Q: The target is a GYD family protein with this sequence: MPHYISLIRYTQQGAANIKESPKRLDAAKKAAKAAKGKVHSWFLTMGKYDAVIISEFPDDETAARFLLSTGAAGNVSTQTLKAFTEDEFRKIAGSL

The starting minibinder is: NNEEEEEEEEEEEVRAGVEEMLEIHEEALREVEAQGDSPAARARIAALKAGIEFYREILEDLDQ

This is the structural model for those sequences.
Amino acid sequence: MPHYISLIRYTQQGAANIKESPKRLDAAKKAAKAAKGKVHSWFLTMGKYDAVIISEFPDDETAARFLLSTGAAGNVSTQTLKAFTEDEFRKIAGSL
Amino acid sequence: NNEEEEEEEEEEEVRAGVEEMLEIHEEALREVEAQGDSPAARARIAALKAGIEFYREILEDLDQ
């Protein structure tokens, strides 16, 4: 299943309502699972971004719909990288 | 058995999560609609409606 790394910043609205962020995150993780995806890791970060998420979804369209929907609520902005695992990288490199 | 009960509880939890995401988006949509008409508001409304459609599709799949 494809992997994604999402770089998160809280919007002004998201920061103002930060105490509700854990509940929103719990709901988002459950929604990801309902969409046949999975949130593997979530990290609060210091610096340019406020959080980093590692996730899986069945395909790029589902990932895009989930992530764009998440941002549409207005609490976070997202920048997402399609990612390959180390094992996937080793297979790609081995086929060269 | 325990596996069937755990699966049922998990399905109820994921349904509840999707319902909460849907509620969050529906509330955001009501707030944007109350702010008046503008190109930015129209773009935001379209994105919110697309997200709501996504979560409703998931709920429909769970009910089947």

A: All the structures and changes in binding described here are computational predictions, not experimental observations.

Q: What does Phe54Tyr do in the binder's second helix?

A: It scores below the baseline, the starting design. The ring stays against target Arg65 and Phe66 and adds Ser69, while binder Ile58 loses target Ala35. The added hydroxyl may be awkward to bury here.

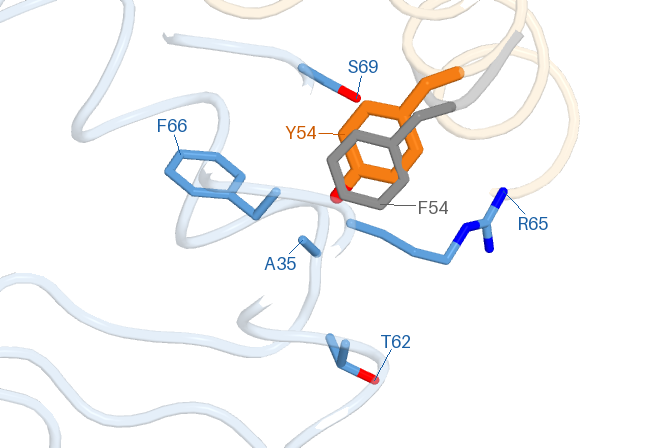
Phe54Tyr, with the old side chain gray, the new one orange, and target residues including Arg65, Phe66 and Ser69 blue. The close-ups each come from a single predicted structure, whose polar contacts are dashed; the text goes by what most predictions agree on, which may be fewer bonds.

Q: What about Ile24Val/Phe54Tyr?

A: This candidate scores far below the baseline. In the first helix, Ile24 rests against target Arg24, a contact the shorter valine gives up. Tyr54 has the same partners as before, so the deeper drop suggests that isoleucine's reach matters.

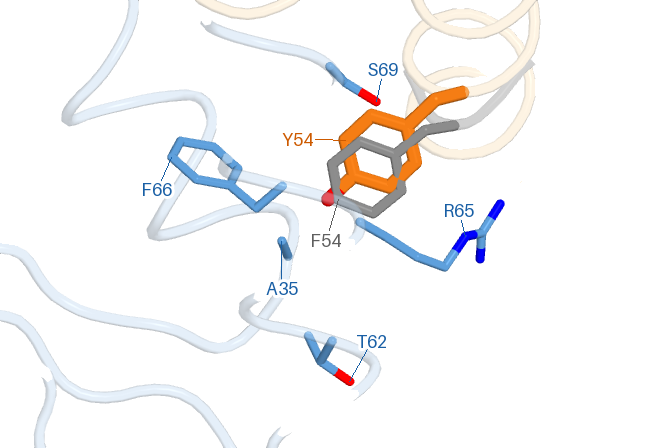
Phe54Tyr beside target Thr62, Arg65, Phe66 and Ser69.

Q: How does Val14Met fare in the first helix?

A: It scores above the baseline and becomes the new one. Both side chains meet target Lys33 and Ala34, so no new partner explains the gain. Flexible methionine may fit more closely over the alanine and the lysine's hydrocarbon stem.

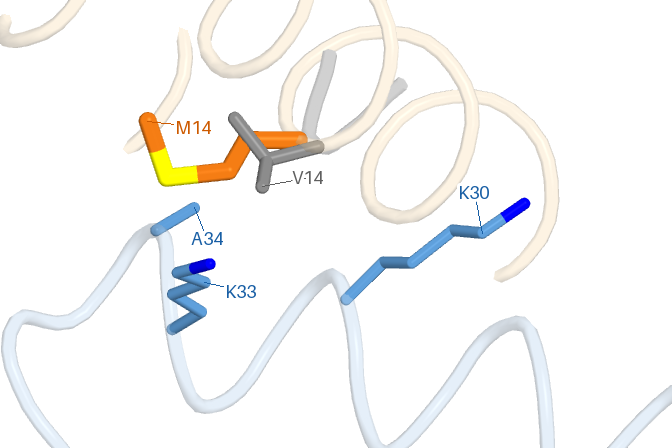
Val14Met near target Lys30, Lys33 and Ala34.

Q: With Met14 in place, what comes of Glu20Arg/Phe54Tyr?

A: The pair scores below the baseline. Binder Glu20, in the first helix, forms a salt bridge with target Lys23, whereas the positively charged arginine keeps only target Ala27. Tyr54 is already unfavorable alone, so arginine's share is unclear.

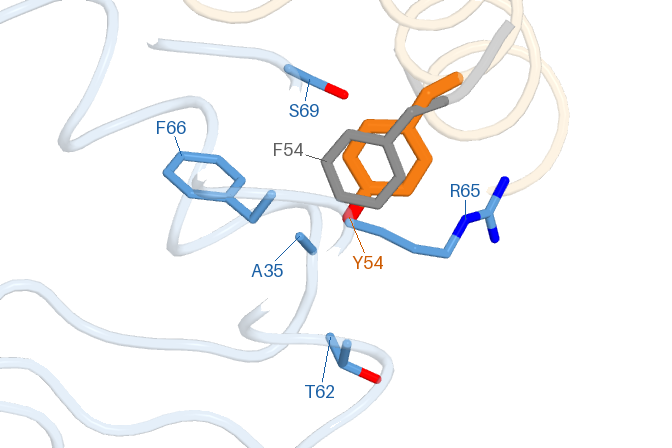
Phe54Tyr with target Arg65, Phe66 and Ser69.

Q: And Glu20Tyr?

A: It scores about level with the baseline, so glutamate stays. The salt bridge goes, but the ring lies along target Lys23, Arg24 and Ala27. Broader contact may offset the lost charge pairing.

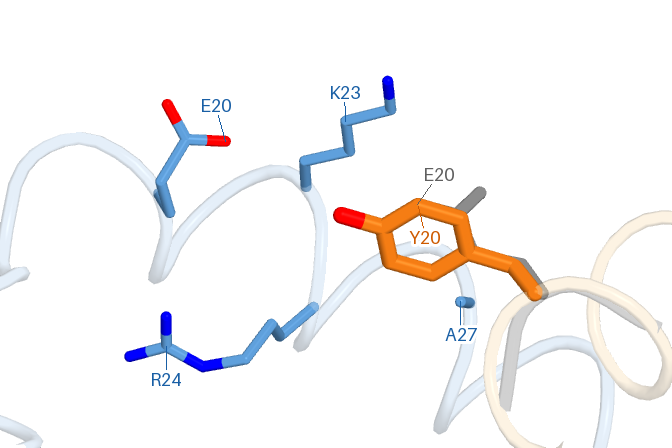
Binder Glu20Tyr beside target Lys23, Arg24 and Ala27.

Q: What happens with Val18Met/Met21Phe, both in the first helix?

A: They score far below the baseline. Position 18 keeps target Ala31 and adds Ala34, while position 21 keeps target Ala27 and Ala28 and adds Ala31 and Phe66. Two bulkier residues converging on the same alanine may crowd the interface, though neither can be blamed individually.

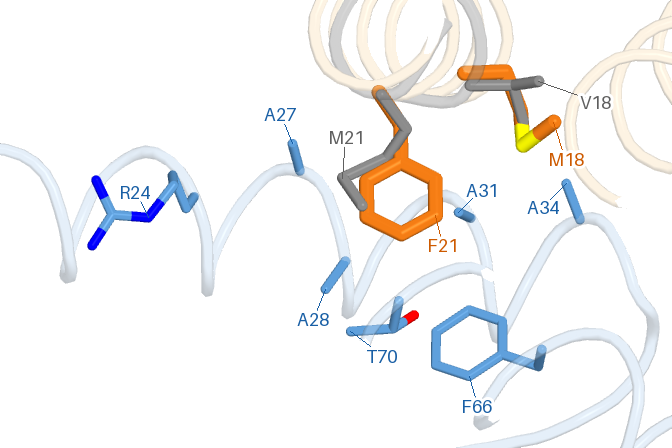
Val18Met/Met21Phe among target Ala27, Ala28, Ala31, Ala34 and Phe66.

Q: How about Glu20Ser/Leu62Tyr?

A: This candidate also scores far below the baseline. Serine loses the salt bridge to target Lys23 and only grazes Ala27. Near the binder's C-terminus, Tyr62 leans on target Ala34, which leucine hardly reaches. Lost contact at one site or added bulk at the other could be responsible.

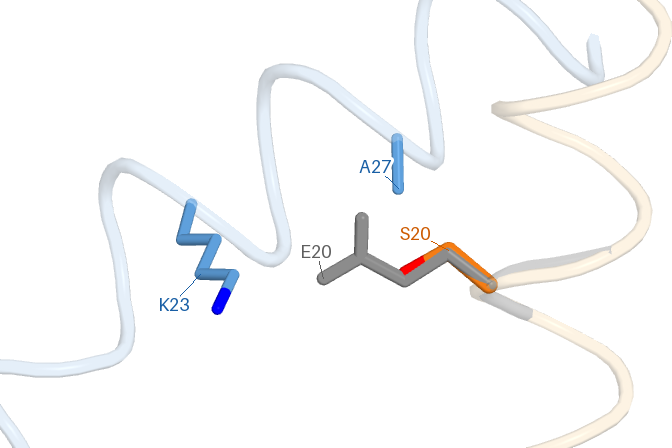
Glu20Ser near target Lys23 and Ala27.

Q: What does Glu20Trp give?

A: It scores below the baseline. Tryptophan still touches target Lys23 and Ala27, but has neither glutamate's salt bridge nor tyrosine's contact with target Arg24. It seems to offer nothing in return for the lost charge.

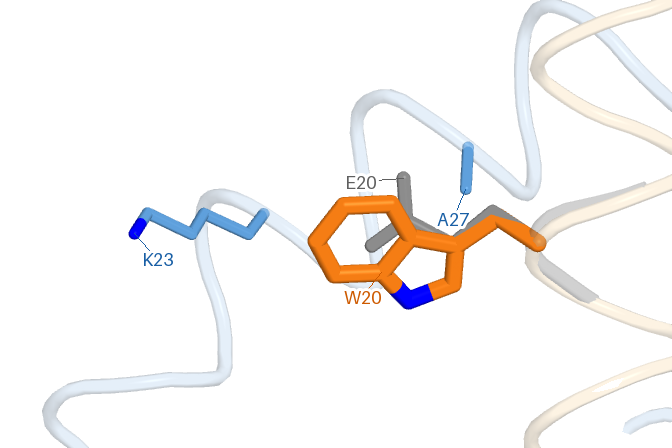
Glu20Trp alongside target Lys23 and Ala27.

Q: And Leu48Arg in the second helix?

A: That scores far below the baseline. Leucine covers target Ala72, while arginine shifts to Ala73 and hydrogen-bonds to its backbone. Binder Arg44 meanwhile loses its bond to the target's Ala72 backbone. A long, charged side chain probably suits this nonpolar spot poorly and disturbs the neighboring arginine.

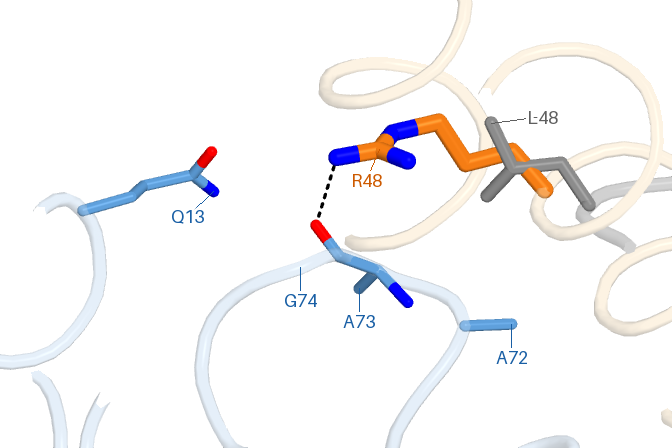
Leu48Arg near target Ala72, Ala73 and Gly74.

Q: Where does Val18Ser/Tyr55His land?

A: It scores below the baseline. Serine retains little of valine's contact with target Ala31, and position 55, in the second helix, trades target Ser69 for Phe66. Both mutations remove nonpolar surface, which may loosen the fit, but their effects cannot be separated.

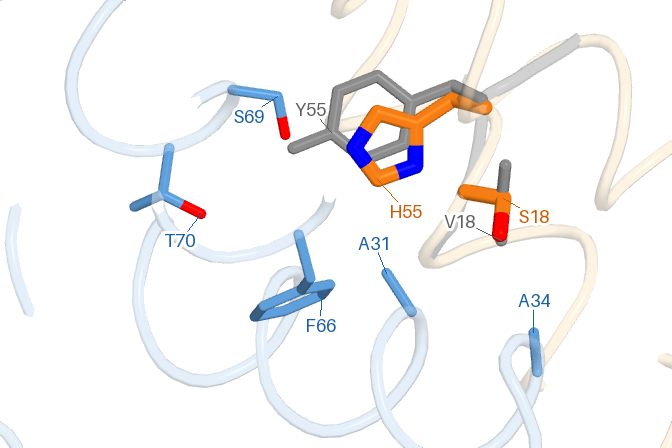
Val18Ser/Tyr55His with target Ala31, Ala34, Phe66 and Ser69.

Q: What about Tyr55Val alone?

A: Valine scores below the baseline. It scarcely reaches target Ser69, where the tyrosine ring rests. Binder His25 and the Gly51 backbone gain hydrogen bonds to that serine, but these apparently do not make up for the missing ring.

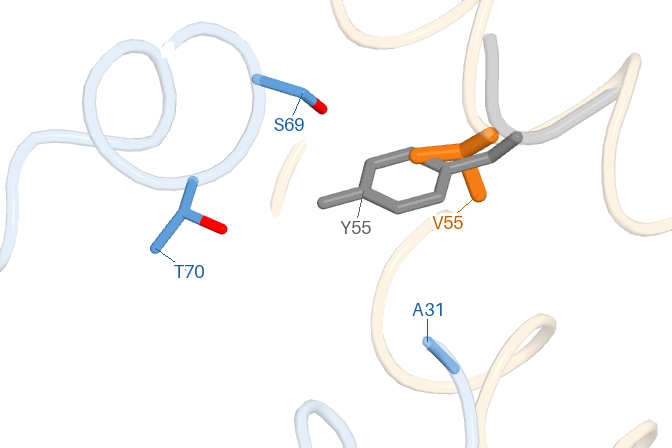
Tyr55Val near target Ala31, Ser69 and Thr70.

Q: Further along that helix, what does Ile58Val do?

A: It scores about the same as the baseline and is not kept. Valine still meets target Ala34 and Ala35, so isoleucine's extra carbon seems dispensable here.

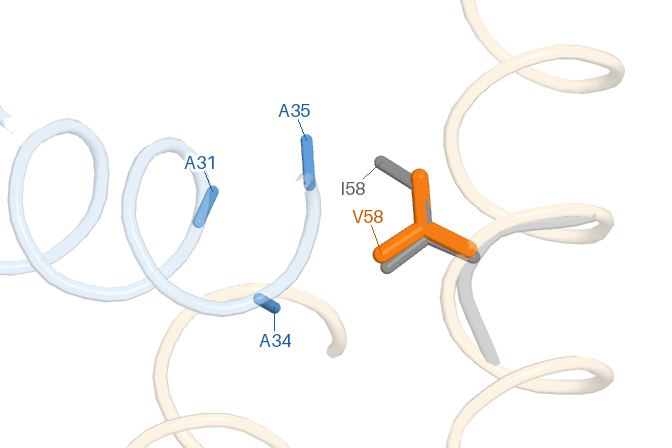
Ile58Val beside target Ala31, Ala34 and Ala35.

Q: And Glu10Ala, early in the first helix?

A: The candidate scores on a par with the baseline, which stays. Alanine gives up the salt bridge to target Lys33 and finds no lasting partner. That bridge probably contributes little, as is common when water competes for the charges.

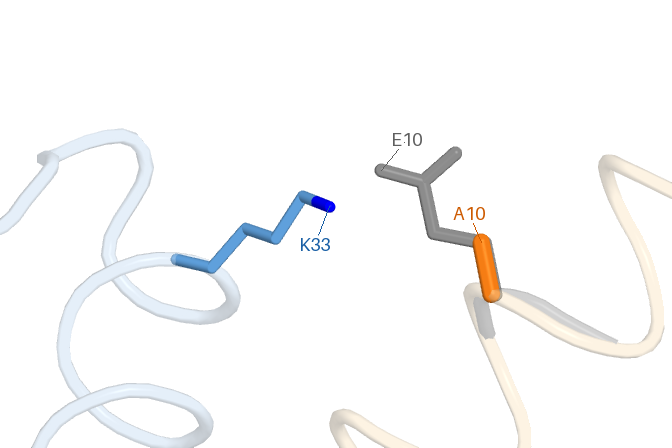
Glu10Ala with target Lys33.

Q: How does His25Phe/Leu48Met fare?

A: It scores far below the baseline. His25, in the first helix, hydrogen-bonds to the backbone of target Ser69, while phenylalanine lies against target Ser69, Ala72 and Ala73 without that bond. Position 48 moves from target Ala72 to Ala73, and binder Arg44 loses its bond to the Ala72 backbone. This resembles Leu48Arg and suggests a disturbed fit around that alanine, though either mutation could cause it.

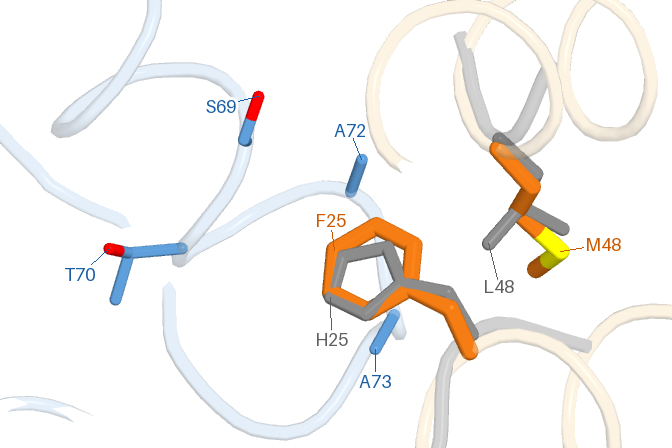
His25Phe/Leu48Met around target Ser69, Thr70, Ala72 and Ala73.

Q: How does His25Leu/Leu48Ile fare?

A: This pair scores above the baseline, and both mutations are carried forward with Met14. Leu25 covers target Ala72 and Ala73, Ile48 stays on Ala72, and binder Arg44 keeps its backbone bonds. Binder Ala28, Phe54 and Tyr55 gain target Ala73, Thr62 and Ala31, respectively.

The histidine's hydrogen bond disappears here too, so its loss alone is unlikely to explain the previous candidate. Compact aliphatic side chains may let the helices settle better against these alanines, though the credit belongs to the pair.

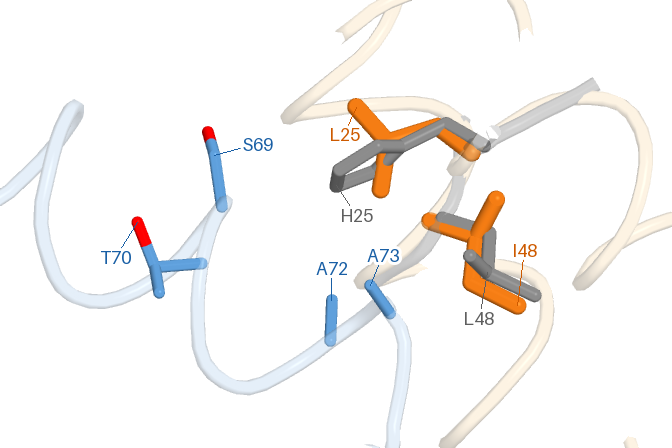
His25Leu/Leu48Ile around target Ser69, Thr70, Ala72 and Ala73.

Q: On that baseline, what does Val18Thr do?

A: It scores roughly level, and valine stays. Threonine only brushes target Ala31, which binder Tyr55 also loses, while binder Glu13 picks up target Lys30. Its valine-like shape may make the added polarity tolerable.

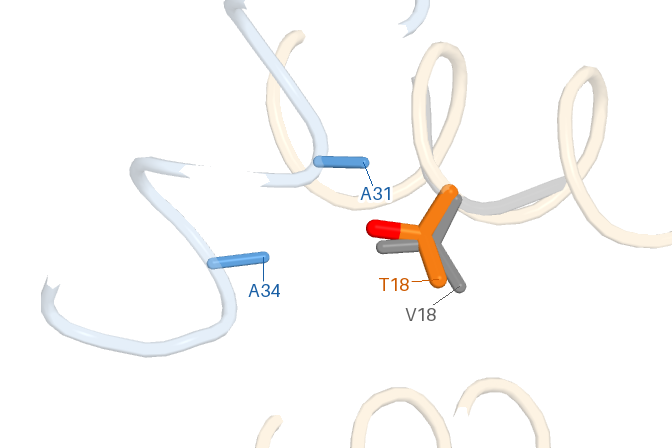
Val18Thr near target Ala31 and Ala34.

Q: What about Ala50Asn in the second helix?

A: It scores even with the baseline and is not adopted. Neither residue makes sustained contact with the target, which probably explains the lack of change.

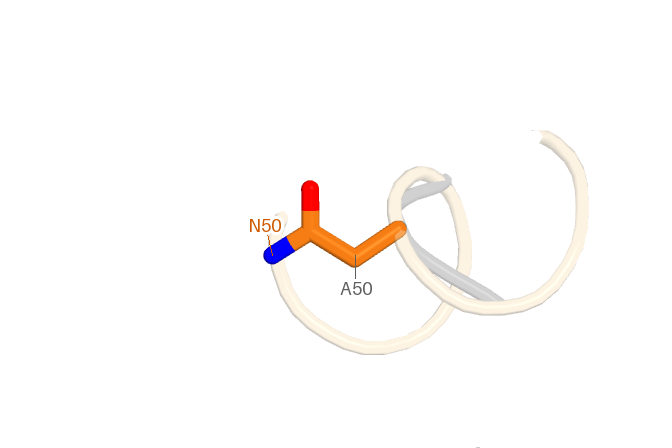
Ala50Asn, with no target residue close enough to show.

Q: And Gly17Phe in the first helix?

A: That scores far below the baseline. Glycine sits lightly against target Ala27, Lys30 and Ala31. The mutant complex cannot be modelled reliably, so its contacts are unknown, but there is probably no room for a ring where the helices pass so close.

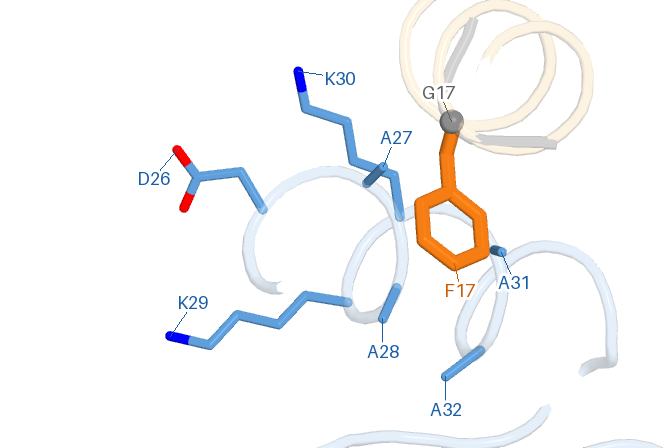
Gly17Phe laid onto the baseline's pose, near target Ala27, Lys30 and Ala31.

Q: What does Glu20Tyr do now that Leu25 and Ile48 are present?

A: Again it scores about level with the baseline and is not kept. Here glutamate touches only target Ala27, with no salt bridge to lose, and tyrosine adds target Lys23 and Arg24. The contacts do not explain why this brings no gain.

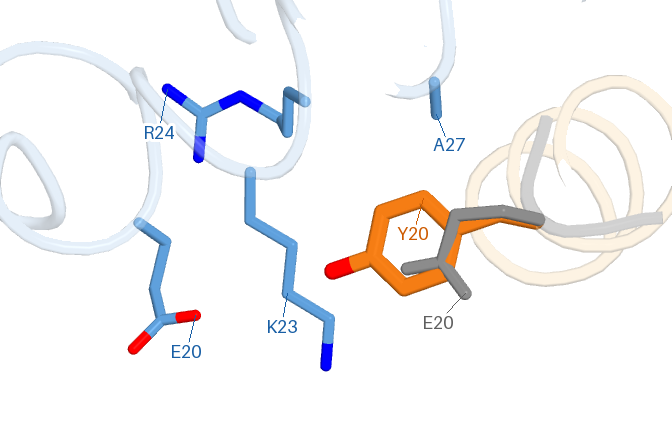
Binder Glu20Tyr with target Lys23, Arg24 and Ala27.

Q: Which design is best overall?

A: Val14Met/His25Leu/Leu48Ile, which scores far above the start and has a confidently predicted interface. Its sequence is: NNEEEEEEEEEEEMRAGVEEMLEILEEALREVEAQGDSPAARARIAAIKAGIEFYREILEDLDQ

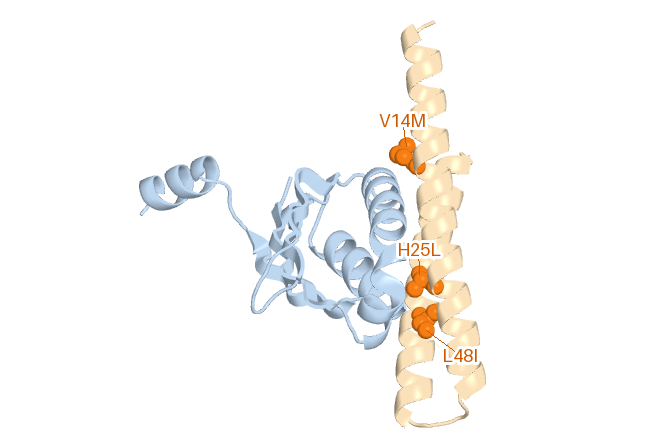
The final complex, with the target pale blue, the binder pale orange, and the Val14Met/His25Leu/Leu48Ile side chains as orange spheres.

Q: What does this target want from a binder?

A: The predictions favor nonpolar side chains sized to fit its alanine-rich helices. In the binder's first helix, that means Met14 on target Lys33 and Ala34, Val18 on Ala31, Met21 on Ala27 and Ala28, and Ile24 on Arg24. Around target Ala72 and Ala73, they favor the binder's aliphatic Leu25 and Ile48 together, with Arg44 bonding to the target backbone.

In the second helix, aromatic Phe54 and Tyr55 flank target Phe66, and isoleucine or valine at 58 covers target Ala34 and Ala35. Binder Glu57 pairs with target Arg65, though no candidate tests it. Binder positions 10 and 50 look tolerant, and 20 accepts glutamate or tyrosine.

The predictions disfavor a ring at binder position 17, tryptophan at 20, arginine at 48, tyrosine at 54, valine at 55 and probably at 24, and the pairs Val18Met/Met21Phe and His25Phe/Leu48Met. On this surface, a close fit appears to matter more than extra bulk or additional contacts.